# Editing a nanobody against a bacterial mRNA interferase

Target, a bacterial mRNA interferase: MKRGEVWWVNFDPSIGGEIQKQRPAIIVSNDASNQYLNRLQVIPLTSRVDRVYPSEAVIRINRRQSKAMADQLTTVSKKRLVNRMGKLSGSDLAKVEHAIMIQLGLMEIPQ

Starting nanobody (numbered sequentially, not by an antibody scheme): EVQLVESGGGLVQAGGSLRLSCVASGISLEGGATAWYRQPPGNERDWVATIWEDLIFDADSVKGRFTVSRDNAKNTLYLQMNSLEPEDTATYYCWDGRHQIWGQGTLVTVSS

Backbone model:
């Protein structure tokens, strides 16, 4: 389980406005944390790319677009990670990192 | 009853092609991730390819040679394997992520 990997994650059960169901998510926590903790931080994906907010990143997986939703950044137990599905390119991971910084207020929104 | 049944394995020469099928019963494959994994003799199970909605993910070792697809009307997952190499020799397993079930596997042997 390393940063930039895409895993099938079980988010159920969830509460309130949290992401629900099972879906792909990107591991975004650092690899030292990923090695030593029983939990890690992920960003879920969606195939819906019709509207993209500043805290979202459009990435490409096998010539198809997907959207990483940094506003859904969450900590999950490693037990929620079911199976590895792939890995982002370095350039797509950089787009996700940019969206994370916007969501967390670590970078100004370009206007 | 809920099960995944793989078929289409066999013996093939290097450079050849095979098409694997995985038919699901008792569940629908639509709406979840479905995938192929393989276990080479004496090794751990490795991920091969996944389809979720319109998104396809594949391992670098099979990229450009293997194509995963799903026919939701037939409730069937496919793996088209081209340009087979002896290192592709393994038991191939179908996996459904939504229900977390595995098929029994189908053996693929690639001879040189």
């Amino acid at each position: 389980m390393k940063r930039g990997e895409v895993w099938w994650v079980n988010f159920d059960p969830s509460i309130g406005g949290e992401i629900q169901k099972q879906r792909p998510a990107i591991i975004v926590s650092n690899d030292a944390s990923n090695q030593y903790l029983n939990r890690l931080q992920v960003i879920p994906l969606t195939s819906r790319v019709d509207r993209v907010y500043p805290s979202e990143a459009v990435i490409r997986i096998n010539r198809r677009q997907s959207k990483a939703m940094a506003d859904q950044l969450t900590t999950v137990s490693k037990k929620r990670l079911v199976n590895r599905m792939g890995k982002l390119s370095g350039s797509d991971l950089a787009k996700v990192e940019h969206a994370i910084m916007i969501q967390l207020g670590l970078m100004e929104i370009p206007q | 009853e809920v099960q995944l049944v793989e078929s289409g394995g066999g013996l093939v020469q290097a450079g050849g092609s095979l098409r694997l099928s995985c038919v699901a019963s008792g569940i629908s494959l639509e709406g979840g991730a479905t995938a192929w994994y393989r276990q080479p003799p004496g090794n751990e199970r490795d991920w091969v390819a996944t389809i979720w909605e319109d998104l396809i993910f594949d391992a670098d070792s099979v990229k450009g040679r293997f194509t995963v697809s799903r026919d939701n009307a037939k409730n069937t997952l496919y793996l088209q394997m081209n340009s087979l190499e002896p290192e592709d020799t393994a038991t191939y397993y179908c996996w459904d992520g939504r229900h977390q079930i595995w098929g029994q596997g189908t053996l693929v042997t690639v001879s040189s």

All structures and all shifts in binding described here were computed, and none was checked by experiment.

## Round 1: A33I

Binder Ala33, in CDR1, rested against target Trp8. With isoleucine there, predicted affinity was lower. The variant had no reliable pose, but a branched side chain may have been too bulky beside the indole ring.

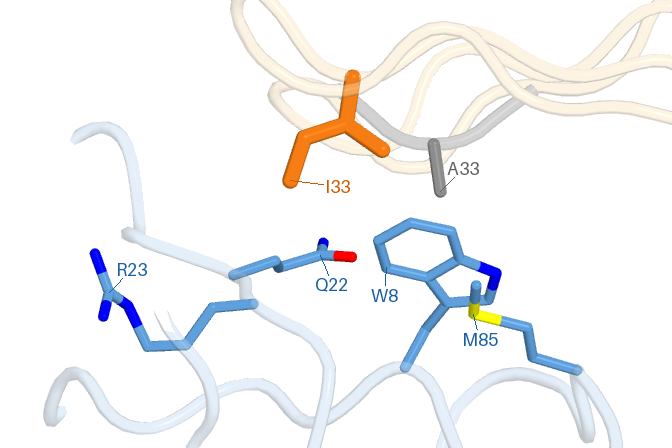
A33I near target Trp8, Gln22, Arg23 and Met85, with the old side chain gray, the new one orange and target residues blue. Each close-up shows one of several predicted models, with close polar atoms joined by dashes; the description keeps to bonds found in a majority of the models.

## Round 2: I56A

The edit shortened CDR2 residue Ile56, which only grazed target Ile61 and Asn62. The variant was a poorer predicted binder. It could not be placed with confidence, and such faint original contacts did not explain the loss.

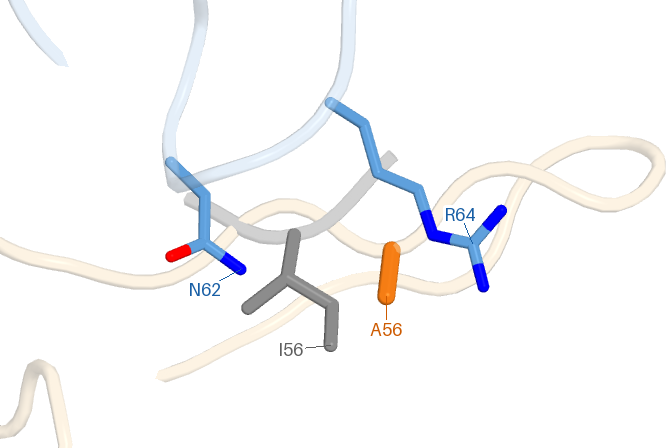
I56A beside target Asn62 and Arg64.

## Round 3: T50Y

Thr50 of CDR2 lay against target Met85. Substituting tyrosine was predicted to weaken binding. No dependable pose emerged; perhaps a space that suited threonine could not hold an aromatic ring.

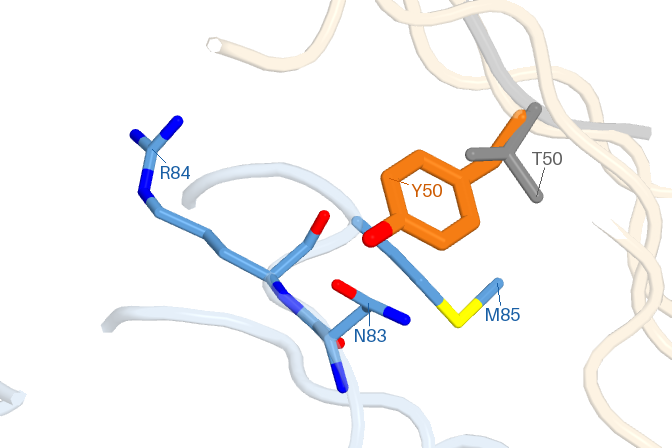
T50Y laid onto the parent's pose, with target Asn83, Arg84 and Met85.

## Round 4: I56Q

Polar glutamine replaced binder Ile56, at the fringe of target Ile61 and Asn62. Predicted affinity was lower. The pose was uncertain, leaving no evidence that the new amide had found a partner.

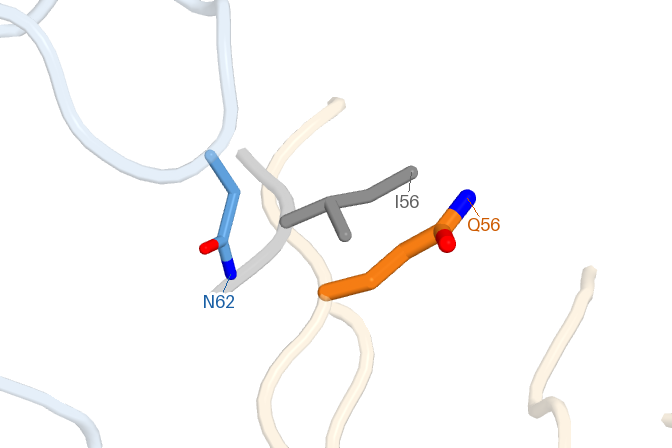
I56Q next to target Asn62.

## Round 5: G97Y

Gly97 in CDR3 made only glancing contact with target Trp8 and Gln22. Tyrosine here was predicted to boost binding greatly, and the variant became the parent sequence.

The ring packed against target Trp8, Asn83 and Met85, and the tyrosine hydrogen-bonded to the backbone of target Arg84. It probably filled space that glycine had left empty on these strands. That appeared to outweigh losses elsewhere: binder Tyr37 and Trp95 stopped packing on target Asn83 and Trp8, respectively, and binder Asp54 lost its backbone hydrogen bond to target Arg64.

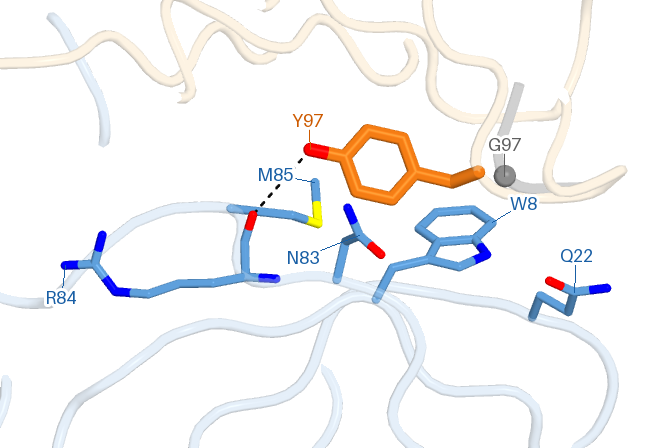
G97Y among target Trp8, Gln22, Asn83, Arg84 and Met85.

## Round 6: F57E

Phe57 of CDR2 had settled on a hydrophobic patch formed by target Val6, Ile61 and Met85. Glutamate made a far poorer predicted binder. There was no trustworthy pose, but stripping water from a carboxylate to set it among nonpolar side chains would likely be costly.

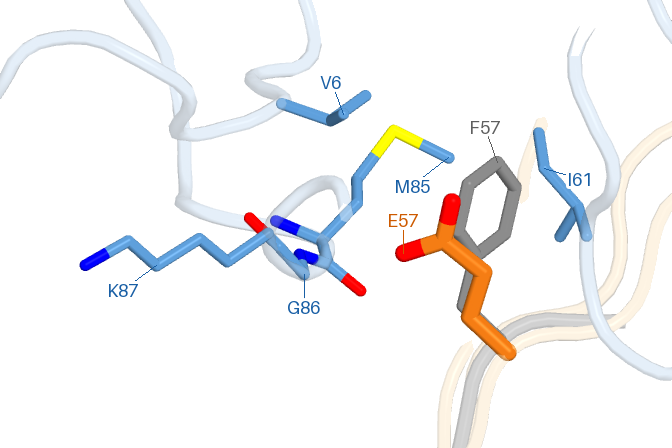
F57E laid onto the parent's pose, with target Val6, Ile61, Met85, Gly86 and Lys87.

## Round 7: I56L

Binder Ile56, in light contact with target Ile61 and Asn62, was exchanged for its isomer leucine. Predicted affinity was about the same, and the parent sequence was retained. Leu56 formed a backbone hydrogen bond to target Asn62, while binder Phe57 lost contact with target Val6. The two similar side chains seemed interchangeable here.

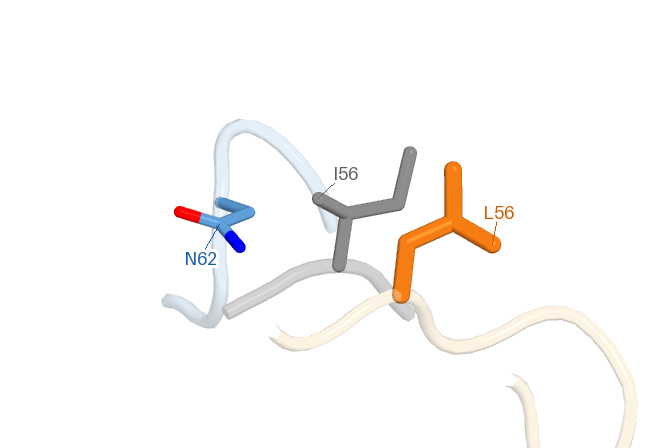
I56L alongside target Asn62.

## Round 8: I56R

This edit put a positive charge in place of binder Ile56, which brushed target Ile61 and Asn62. Binding was predicted to be essentially unchanged, so the edit was not kept. Arg56 lay close to the like-charged target Arg64, but any repulsion was apparently small or offset.

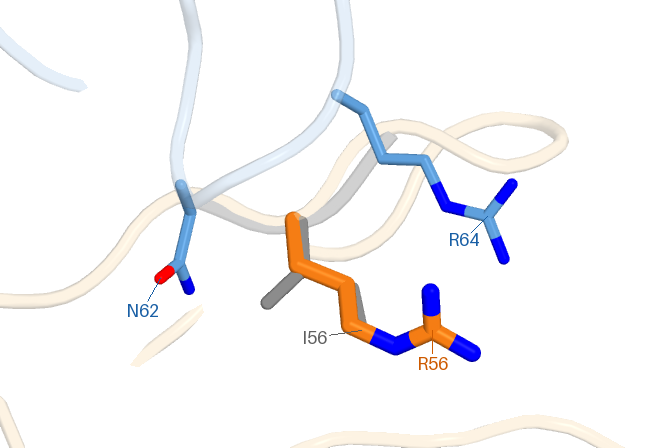
I56R with target Asn62 and Arg64.

## Round 9: I56Y

Tyrosine was tried for binder Ile56 and its marginal contacts with target Ile61 and Asn62. The edit was predicted to strengthen binding and joined G97Y in the parent sequence.

Tyr56 packed on target Asn62, hydrogen-bonded to that residue's backbone, and made another hydrogen bond to it through its own backbone. Binder Asp54 regained its backbone bond to target Arg64, although binder Phe57 no longer reached target Val6. Leucine had also supplied a backbone bond to Asn62 without benefit, so the advantage probably came from the ring's packing and the extra polar contact with this target loop.

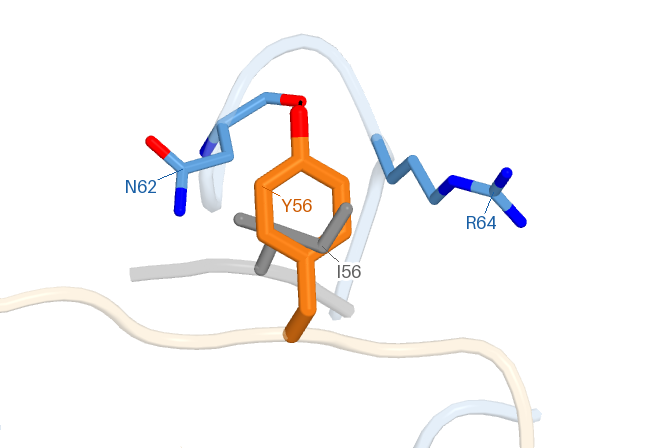
I56Y near target Asn62 and Arg64.

## Round 10: F57L

Binder Phe57, now seated on target Pro24, Ile61 and Met85, became leucine. Predicted affinity was much lower.

The pose shifted, placing Leu57 on target Val6, Met85 and Gly86. Binder Ala33, Trp47 and Thr50 picked up contacts around target Met85 and Gly86, but binder Trp52, Asp54 and Leu55 lost contacts with target Arg23, Arg64 and Ser47, respectively. Hydrophobicity alone was apparently insufficient, and the phenyl ring's shape may have held CDR2 in register.

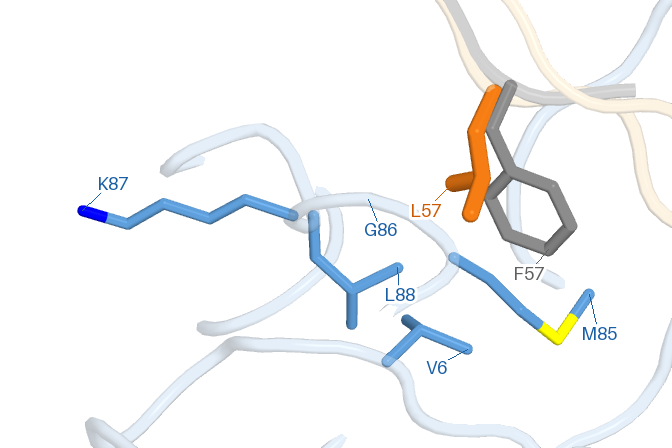
F57L with the old binder laid onto the new pose, showing target Val6, Met85, Gly86, Lys87 and Leu88.

## Round 11: D58I

Asp58 in CDR2 hydrogen-bonded to target Asn62. Changing it to isoleucine was predicted to diminish binding. Ile58 hardly reached Asn62, and the backbone bond from binder Asp54 to target Arg64 disappeared. A hydrocarbon side chain cannot accept a hydrogen bond from an amide, which likely loosened the hold on this loop.

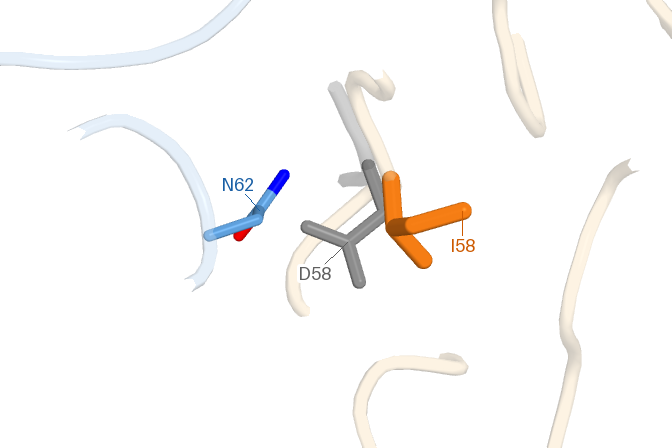
D58I beside target Asn62.

## Round 12: A33G

The edit removed the methyl group of binder Ala33, which packed on target Trp8. The result was a better predicted binder, and A33G was carried forward with I56Y and G97Y.

Gly33 only skimmed Trp8, so added contact did not explain the gain. Glycine may have relieved crowding near the indole or freed the CDR1 backbone, either of which would fit the result with isoleucine in round 1.

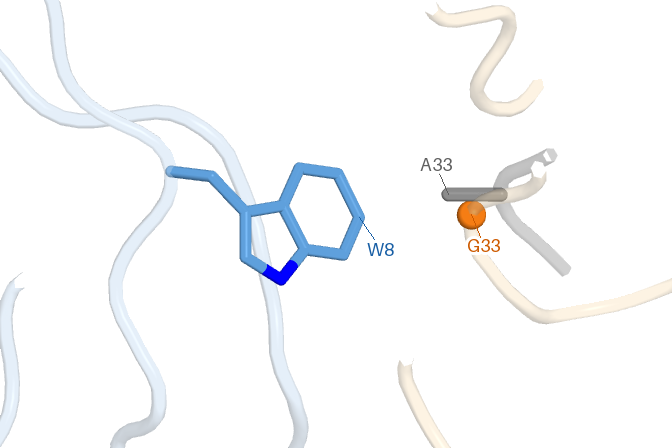
A33G next to target Trp8.

## Round 13: Y97G

In the current parent sequence, binder Tyr97 packed on target Trp8 and Val82, hydrogen-bonded to target Asn83, and bonded through its backbone to target Gln22. Reverting it to glycine was predicted to weaken binding sharply.

Gly97 made just a backbone hydrogen bond to target Trp8. In the framework, binder Tyr37 gained contacts with target Asn83 and Arg84, and binder Asp46 formed a salt bridge with Arg84. However, binder Trp47, Trp52 and Phe57 lost their packing on target Asn83, Arg23 and Pro24, respectively. The tyrosine thus seemed to support the wider interface too.

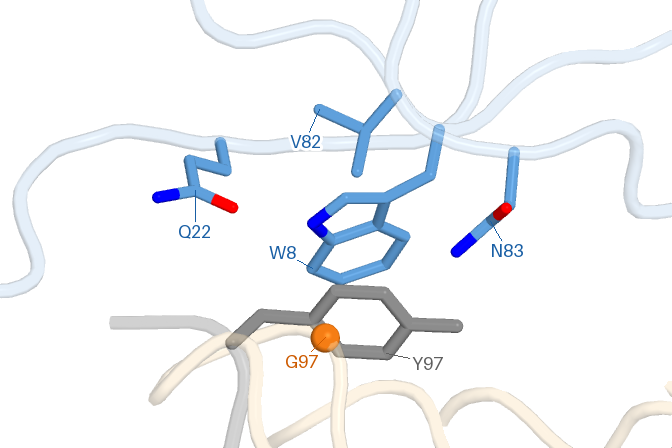
Y97G with target Trp8, Gln22, Val82 and Asn83.

## Round 14: F57Y

This edit added a hydroxyl to binder Phe57, whose ring contacted target Pro24, Ile61 and Met85. Predicted affinity came out far lower. No convincing pose was obtained, but the hydroxyl may have lacked room or a polar partner. Together with glutamate and leucine, this suggested a close-fitting, nonpolar site.

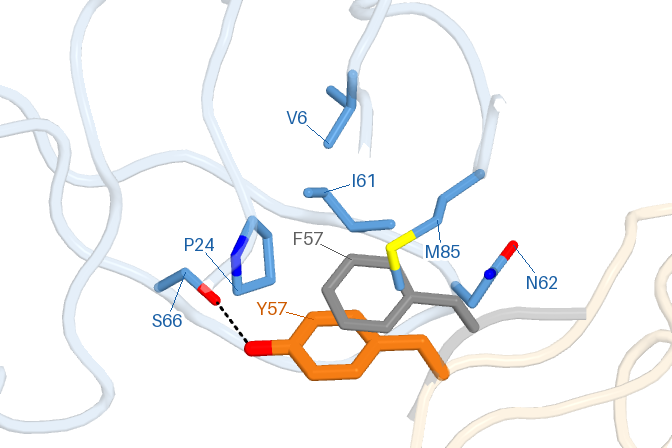
F57Y amid target Val6, Pro24, Ile61, Asn62, Ser66 and Met85.

## Round 15: Y97T

Threonine offered a hydroxyl on a much shorter side chain than binder Tyr97, which spanned target Trp8, Gln22, Val82 and Asn83. The variant was a much poorer predicted binder. Thr97 packed only on Trp8, and binder Tyr37 took over from binder Trp47 against target Asn83. Threonine probably lacked the reach to bridge these strands.

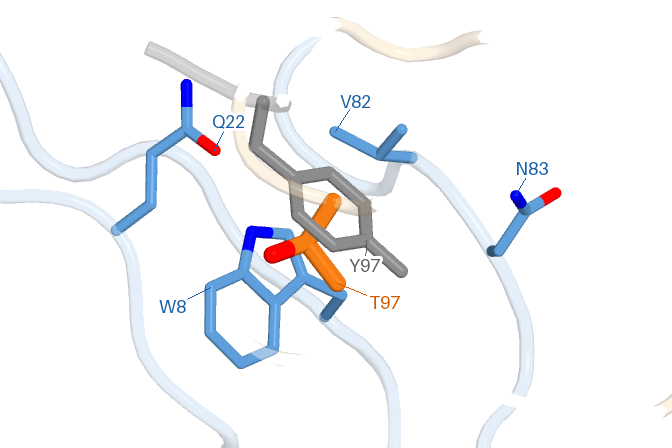
Y97T near target Trp8, Gln22, Val82 and Asn83.

## Round 16: Y97H

A smaller, more polar ring replaced binder Tyr97 among target Trp8, Gln22, Val82 and Asn83. The edit was predicted to diminish binding substantially.

His97 packed on and hydrogen-bonded to both Trp8 and Gln22, but missed Val82 and Asn83. Binder Tyr56, Arg98 and Gln100 also gained contacts with target Arg64, Ile19 and Gln20, respectively. These additions evidently did not compensate. Like glycine and threonine, histidine left the strand carrying Val82 and Asn83 unengaged from this position, a plausible common cause.

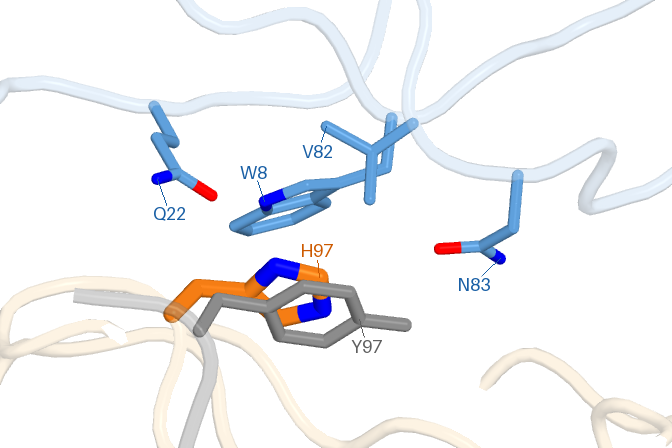
Y97H among target Trp8, Gln22, Val82 and Asn83.

## Round 17: D54G

CDR2 residue Asp54 hydrogen-bonded to target Ser47 in the parent sequence. Glycine left predicted affinity roughly where it was and was not adopted. Gly54 instead made a backbone hydrogen bond to target Arg64, which needs no side chain and may have balanced the loss.

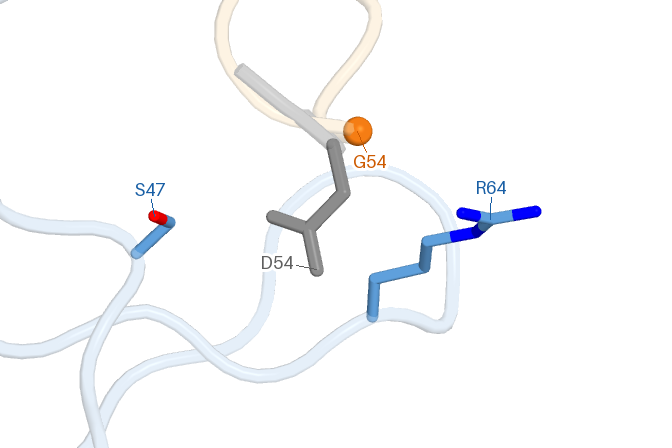
D54G with target Ser47 and Arg64.

## Round 18: G33I

Isoleucine replaced binder Gly33, which made scant contact with target Trp8. With this edit, predicted affinity was markedly lower. As in round 1, the pose was unreliable. The order of glycine, then alanine, then isoleucine suggested that there was little room for a side chain here.

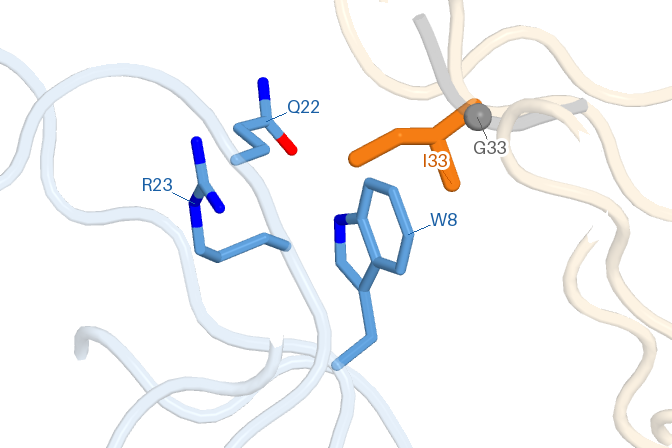
G33I laid onto the parent's pose, with target Trp8, Gln22 and Arg23.

## The resulting design

The best design carried A33G/I56Y/G97Y. It was a far better predicted binder than the starting nanobody, and its interface was modelled with confidence.

Final sequence: EVQLVESGGGLVQAGGSLRLSCVASGISLEGGGTAWYRQPPGNERDWVATIWEDLYFDADSVKGRFTVSRDNAKNTLYLQMNSLEPEDTATYYCWDYRHQIWGQGTLVTVSS

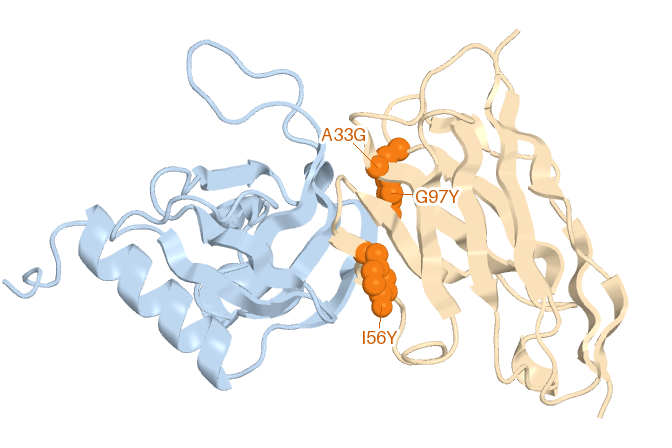
The whole final complex, with the target pale blue, the binder pale orange and the side chains that differ from the start as orange spheres.

## What the target wants from a binder

On the target's strands, the predictions favored well-fitted aromatic side chains. Binder position 97 needed tyrosine, large enough to pack on target Trp8 and Val82 while hydrogen-bonding to Asn83. Binder position 57 needed phenylalanine against target Pro24, Ile61 and Met85. Binder Trp52 covered target Trp8, Arg23, Pro24, Leu45 and Thr46, and binder Trp47 covered target Asn83 and Met85, though neither tryptophan was varied. Small residues were preferred nearby, with glycine at binder position 33 and threonine over tyrosine at 50.

At the target's loops, the predictions favored hydrogen-bonding partners. Tyrosine did best at binder position 56, packing on target Asn62 and, in the final model, bonding to Asn62 and Arg63. Aspartate at binder position 58 also engaged Asn62. Binder Glu53 and Asp54 bonded to target Ser47, although the Asp54 side chain appeared dispensable.

The predictions argued against bulk at binder positions 33 and 50, alanine or glutamine at 56, a hydrophobic replacement at 58, and smaller side chains at 97. At position 57 they disfavored a charge, an added hydroxyl and even the conservative change to leucine.